Researcher: The target is the transcription regulator PadR N-terminal domain-containing protein from a Candidatus Bathyarchaeota archaeon.

Its sequence is: MKIDRNSNLRVRVIKTFTDILVIKYLKNKPSSSGYQILRYLNETLSIPFSPGTIYNEVYTLERKGFIKSSGNQDCRYYSLTVQGEELLNETVGKKKEIQDIVAEILSK

The starting design, a 70-residue minibinder, is: GEKLTKKVSELTEEDIGRIYPRQFHYLVKKGYPIELIKALLNALDIALKANDQAEFKKIFDLMEEMIEKN

Predicted structure:
Amino acid sequence: MKIDRNSNLRVRVIKTFTDILVIKYLKNKPSSSGYQILRYLNETLSIPFSPGTIYNEVYTLERKGFIKSSGNQDCRYYSLTVQGEELLNETVGKKKEIQDIVAEILSK
Amino acid sequence: GEKLTKKVSELTEEDIGRIYPRQFHYLVKKGYPIELIKALLNALDIALKANDQAEFKKIFDLMEEMIEKN
């Protein structure tokens, strides 16, 4: 059977912004686990992220200083840092530029 | 190493929230290639979603052996 190309394209575009999706989630739901982030993306947004992808993304964002971890010995919870909030604001502020880039790519 | 004390069907969100980051972070600390760690964690999740007790335990035990290896 033919795969729905609109669904496939949607997933491709959204996955380009995985870091931003994680950061936006944590802005709204601070002190969340990696599994809560994974479930949100899979279930609420219907984006088929694997746990390997999400746990590696969270690990990378922490190493870059955009998120920080806390919690007890057996649990790890994530929250935004100031740098993470700045990255989000900068990216949102480039909305017009991003739209124009996509329009350029799709031009005849 | 950790031992799996519950059936896959009995694992809660809290249980998975402890298992997945433990497996990921300790394997990273051991120096295993990231793509291998991701593949193992993804295979573990596939077994979880399929309620496949034998496959889940096999992958879980393998990852625990990798974590404990000197």

How does it sit?

Modeller: All structures and binding effects here are computed predictions, not laboratory measurements. On the binder's first helix, Glu13 forms a salt bridge with target Arg39, while Tyr20, Pro21 and Phe24 gather around target Tyr55. On its second helix, Lys38, Leu41, Asn42 and Asp45 cover the target's surface from Ser50 to Asn56.

Researcher: With methionine in place of Lys38 and aspartate in place of Asn42, is the target held more firmly?

Modeller: Yes, more firmly in the prediction, making this the best design so far. Met38 lies against target Gly52 and Asn56 as lysine does, but without a charge. Asp42 keeps asparagine's hydrogen bonds to target Ser50 and the Gly52 backbone, where a carboxylate may be the stronger acceptor. Either mutation could be responsible.

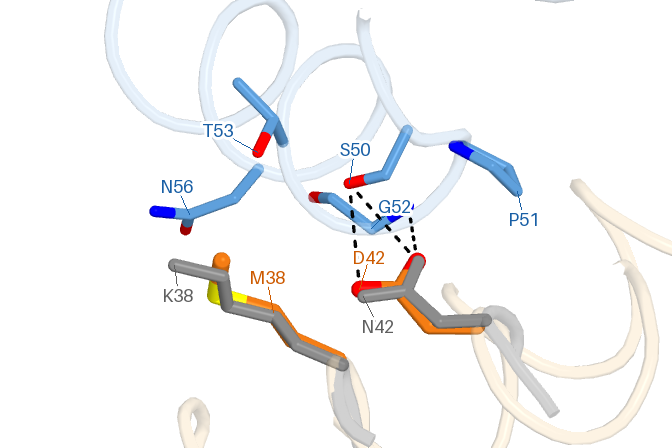
Methionine in place of Lys38 and aspartate in place of Asn42 near target Ser50, Gly52 and Asn56, with old side chains gray, new ones orange and target residues blue. Dashes in these pictures mark polar contacts in a single prediction; some don't hold up in repeat predictions, and the text doesn't count them.

Researcher: Tell me what aspartate in place of Pro21 does to affinity.

Modeller: It raises predicted affinity, and this mutant becomes the best design so far. Proline only rests against target Tyr55. Aspartate hydrogen-bonds to that tyrosine and the target's Arg76 backbone, and touches its Asp74. The gain plausibly comes from satisfying polar groups that proline cannot.

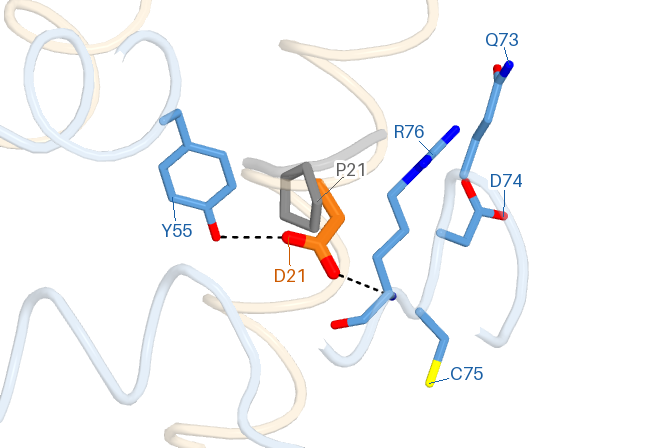
Aspartate in place of Pro21, with target Tyr55, Asp74 and Arg76.

Researcher: Building on that, does the binder attach better with tyrosine in place of Gly17 and asparagine in place of Met38?

Modeller: No, it is predicted to attach far less well. Glycine only grazes the target, whereas Tyr17 meets its Ser33, Tyr35 and Cys75 and hydrogen-bonds to Tyr77. But binder Asp21 loses its bond to Tyr55, and Asn38 no longer reaches target Asn56. The ring may crowd its neighbours, though the mutations cannot be judged separately.

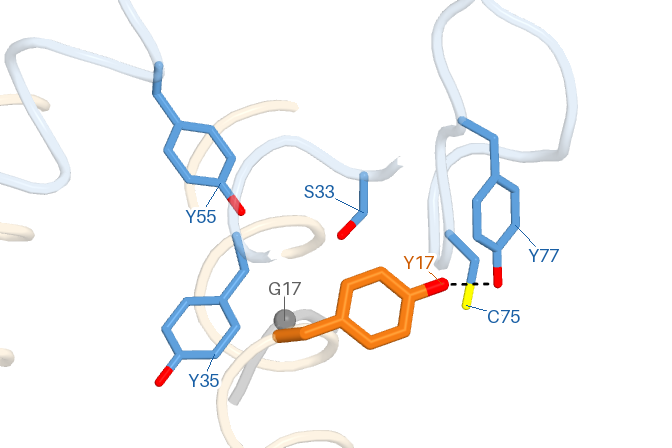
Tyrosine in place of Gly17, with target Ser33, Tyr35, Cys75 and Tyr77.

Researcher: What happens with threonine in place of Phe24 and aspartate in place of Met38?

Modeller: Predicted affinity falls. Phenylalanine spans target Tyr55, Asn56 and Tyr59, while threonine reaches only Tyr55. Asp38 gives up Asn56 and hydrogen-bonds to target Ser50 and the Gly52 backbone, and the binder shifts position. The new polar contacts apparently cannot replace the lost packing.

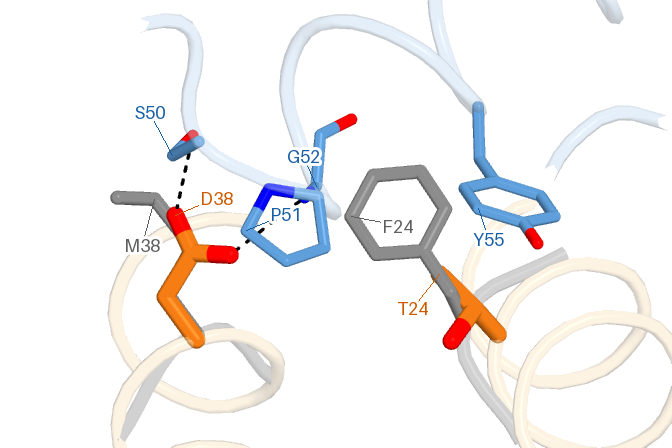
Threonine in place of Phe24 and aspartate in place of Met38 near target Ser50, Gly52 and Tyr55, with the old binder laid onto the new pose.

Researcher: Consider glutamine in place of His25 and isoleucine in place of Lys49. Do they raise, lower or preserve binding?

Modeller: They roughly preserve predicted binding. Gln25 stays against target Gln73 and Arg76 but loses histidine's contact with Tyr55 and hydrogen bond to Tyr78, so those seem dispensable here. Neither residue at binder position 49 steadily touches the target. Mutations that merely tie are not carried forward.

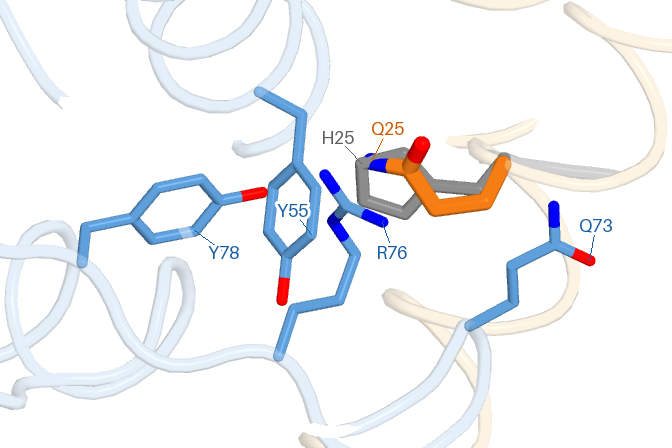
Glutamine in place of His25, with target Tyr55, Gln73, Arg76 and Tyr78.

Researcher: Describe the change with glycine in place of Asp21 and lysine in place of Asp42.

Modeller: Predicted affinity falls. Glycine forfeits the hydrogen bonds to target Tyr55 and Arg76, and lysine, unable to accept hydrogen bonds, finds no lasting partner. Binder Leu41 also comes away from target Pro51 and Tyr55. Both helices lose polar anchors, so either mutation could explain the drop.

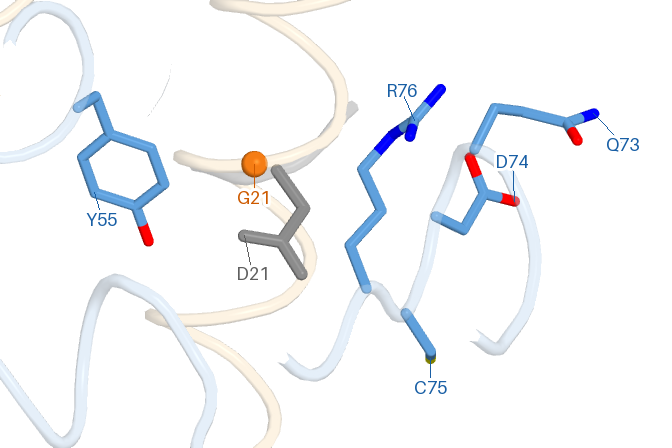
Glycine in place of Asp21, with target Tyr55, Gln73 and Arg76.

Researcher: Is the hold firmer with aspartate in place of Glu2 and glutamate in place of Asp42?

Modeller: No, the modelled hold is weaker. Shortening binder residue 2, in a loop, takes a like charge away from target Asp74, which ought to be harmless. Glu42 keeps its charge but loses the bonds to target Ser50 and Gly52, just brushing Pro51. I suspect it is too long for this spot.

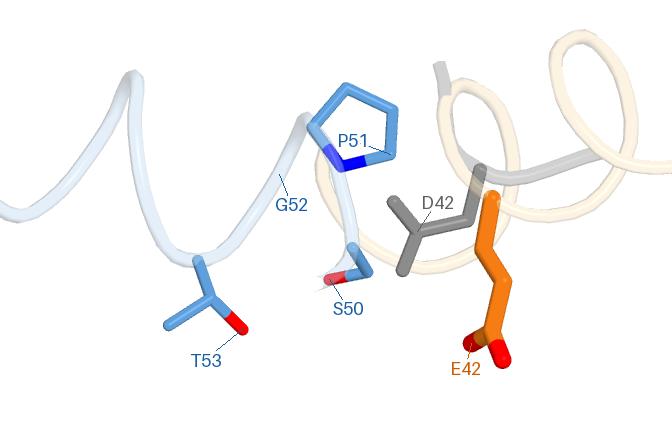
Glutamate in place of Asp42, with target Ser50, Pro51 and Gly52.

Researcher: What does glutamate in place of Arg22 do to affinity?

Modeller: It leaves predicted affinity essentially unchanged. Arg22, on the first helix, has a salt bridge with target Asp74 and a backbone hydrogen bond with Gln73, and the mutant has neither. Binder Asp21 meanwhile trades its Tyr55 bond for a salt bridge with target Arg76, which may compensate.

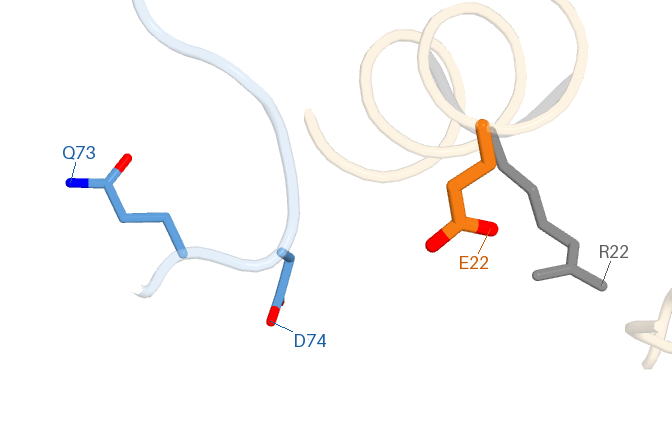
Glutamate in place of Arg22, with target Gln73 and Asp74.

Researcher: Does it attach better with isoleucine in place of His25 and asparagine in place of Asp42?

Modeller: No, less well according to the prediction. Ile25 touches only target Arg76, losing Tyr55, Gln73 and Tyr78, and binder Asp21 loses its bond to the Arg76 backbone. Asn42 retains the bonds to target Ser50 and Gly52. Isoleucine may suit this polar patch poorly, but the missing charge at 42 could also matter.

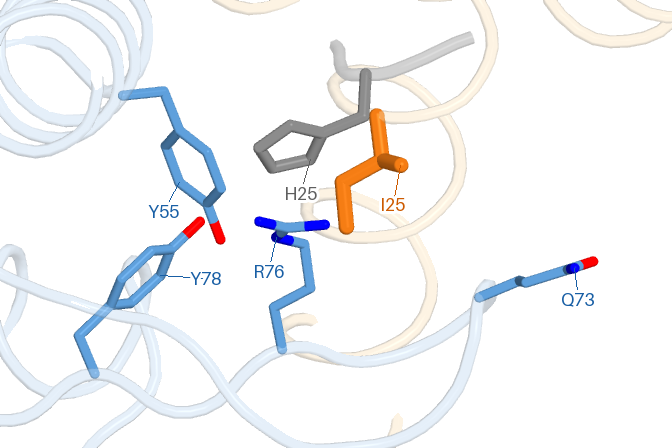
Isoleucine in place of His25, with target Tyr55, Gln73, Arg76 and Tyr78.

Researcher: What happens when serine goes in place of Lys29 and tyrosine in place of Leu41?

Modeller: Predicted affinity falls sharply. Binder Lys29 scarcely reaches target Gln73, and serine has no stable contact. Tyr41 keeps leucine's contacts with target Pro51 and Tyr55 and adds Gly52. Binder Asp21 and Arg22 lose their bonds to the target's Arg76 and Gln73 backbones, but the contacts do not clearly explain so large a fall.

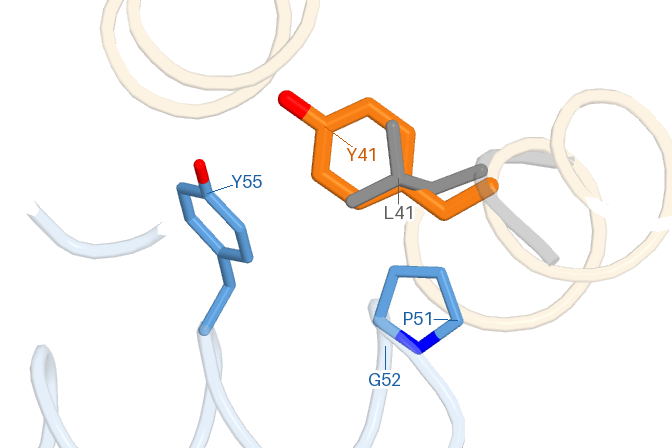
Tyrosine in place of Leu41, with target Pro51, Gly52 and Tyr55.

Researcher: Consider aspartate in place of Glu13. Does it raise, lower or preserve binding?

Modeller: It preserves predicted binding. The shorter acid still touches target Tyr35 and forms the salt bridge with Arg39, although it lies less closely along the arginine. That flexible partner can probably accommodate either length.

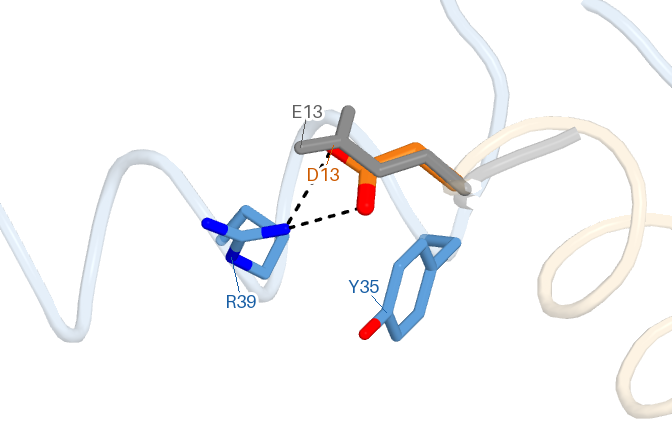
Aspartate in place of Glu13, with target Tyr35 and Arg39.

Researcher: Describe the change with phenylalanine in place of Tyr26 and tyrosine in place of Leu41.

Modeller: Predicted affinity holds steady. The binder's ring at 26 moves from target Gln73 to Asp74, and Tyr41 covers Pro51 and Tyr55 as leucine does. Binder Asp21 exchanges its Arg76 bond for bonds to target Ser33 and the Tyr35 backbone. So tyrosine can be tolerated at 41, and the earlier fall may reflect Ser29 or that particular pairing.

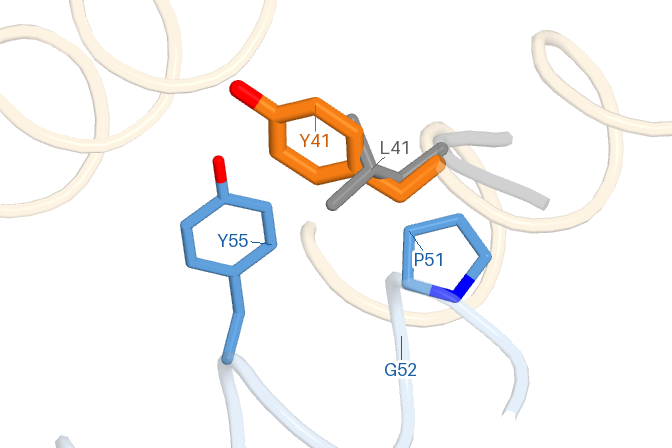
Tyrosine in place of Leu41, with target Pro51, Gly52 and Tyr55.

Researcher: Is the target bound more firmly with histidine in place of Asp45?

Modeller: No, just as firmly in the prediction. Both side chains lean on target Pro51, which suggests this contact needs no particular charge.

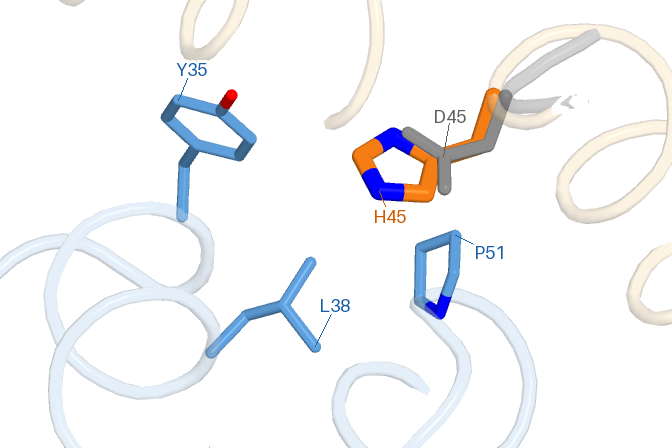
Histidine in place of Asp45, with target Tyr35, Leu38 and Pro51.

Researcher: Tell me what glutamine in place of Glu13 does.

Modeller: It leaves predicted affinity about the same. The salt bridge with target Arg39 goes, but glutamine hydrogen-bonds to Arg39 and Tyr35 while lying against them. A neutral polar group seems sufficient.

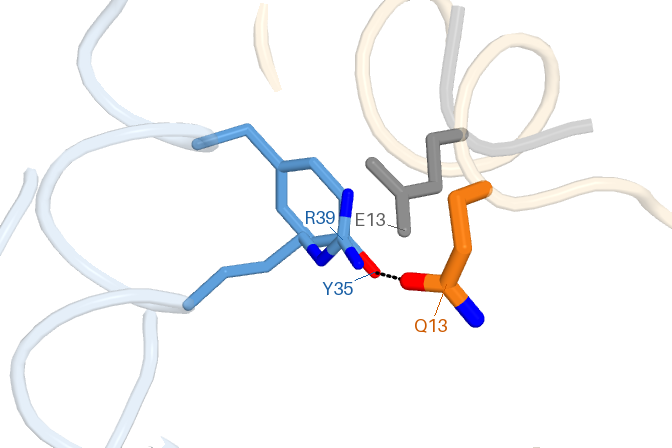
Glutamine in place of Glu13, with target Tyr35 and Arg39.

Researcher: Does it attach better with isoleucine in place of Arg22 and arginine in place of Asp42?

Modeller: No, predicted attachment is much weaker. Ile22 loses the bonds to target Gln73 and Asp74, and Arg42 loses those to Ser50 and Gly52 without finding another partner. Since glutamate at 22 gives up the same bonds at no evident cost, position 42 is the likelier cause.

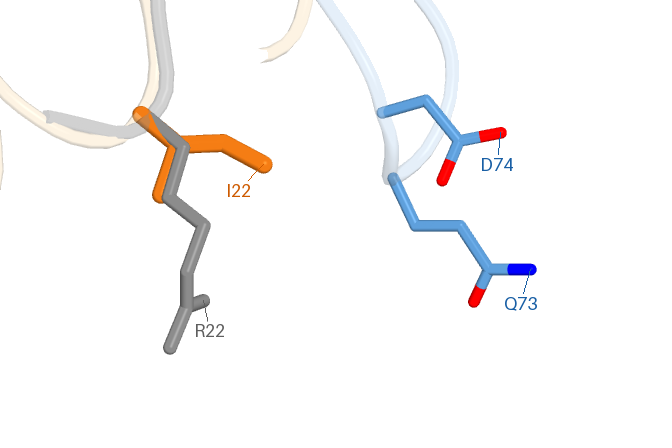
Isoleucine in place of Arg22, with target Gln73 and Asp74.

Researcher: What happens with aspartate in place of Glu13 and lysine in place of Phe24?

Modeller: Predicted affinity falls steeply. Asp13 keeps the salt bridge to target Arg39 and is harmless alone, which points to the lysine. It reaches target Tyr55 and Tyr59 but not Asn56, and binder His25 loses target Arg76 and Tyr78. A charged, flexible chain probably fills this aromatic surface poorly.

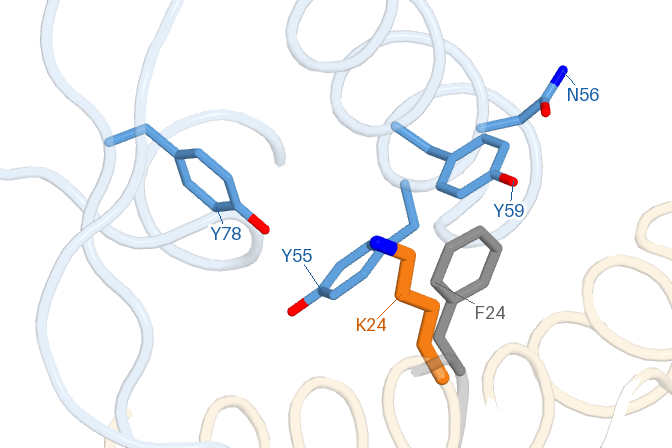
Lysine in place of Phe24, with target Tyr55, Asn56, Tyr59 and Tyr78.

Researcher: Consider arginine in place of Phe24. Does it raise, lower or preserve binding?

Modeller: It greatly lowers predicted binding, with no other mutation to share the effect. Arginine also touches target Tyr55 and Tyr59 but misses Asn56, and it brings positive charge near target Arg76. Binder His25 again loses Arg76 and Tyr78. Repulsion may add to the cost of removing the ring.

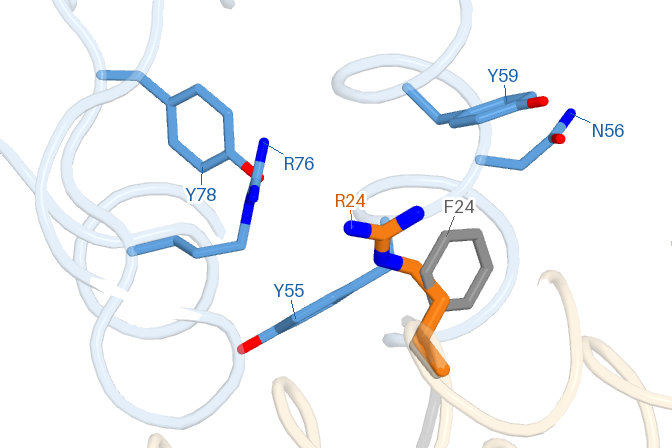
Arginine in place of Phe24, with target Tyr55, Asn56, Tyr59 and Arg76.

Researcher: Which design is best overall?

Modeller: The one with aspartate in place of Pro21, methionine in place of Lys38 and aspartate in place of Asn42. It is predicted to bind far better than the start, with a confidently modelled interface.

Its sequence is: GEKLTKKVSELTEEDIGRIYDRQFHYLVKKGYPIELIMALLDALDIALKANDQAEFKKIFDLMEEMIEKN

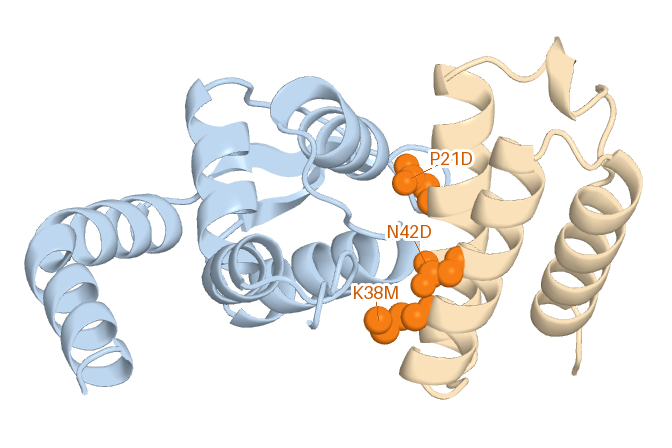
The whole final complex, with the target pale blue, the binder pale orange and side chains that differ from the start as orange spheres.

Researcher: What does this target want from a binder?

Modeller: The predictions favor nonpolar packing around target Pro51, Tyr55 and Tyr59, flanked by short acidic side chains. On the binder, that means phenylalanine at 24, supported by Tyr20, Val28 and Leu41. Aspartate at 21 suits the polar groups around target Tyr55 and Arg76, and is the only improvement seen in isolation. Position 42 favors a short hydrogen-bond acceptor for target Ser50 and Gly52, ideally aspartate, alongside methionine at 38.

There is more freedom at binder positions 13, 22 and 45, and position 25 appears to accept histidine or glutamine. The predictions argue against positive charge at 24 and long side chains at 42. Less certainly, since these mutations come paired with others, they disfavor bulk at 17, short polar residues at 38 and serine at 29.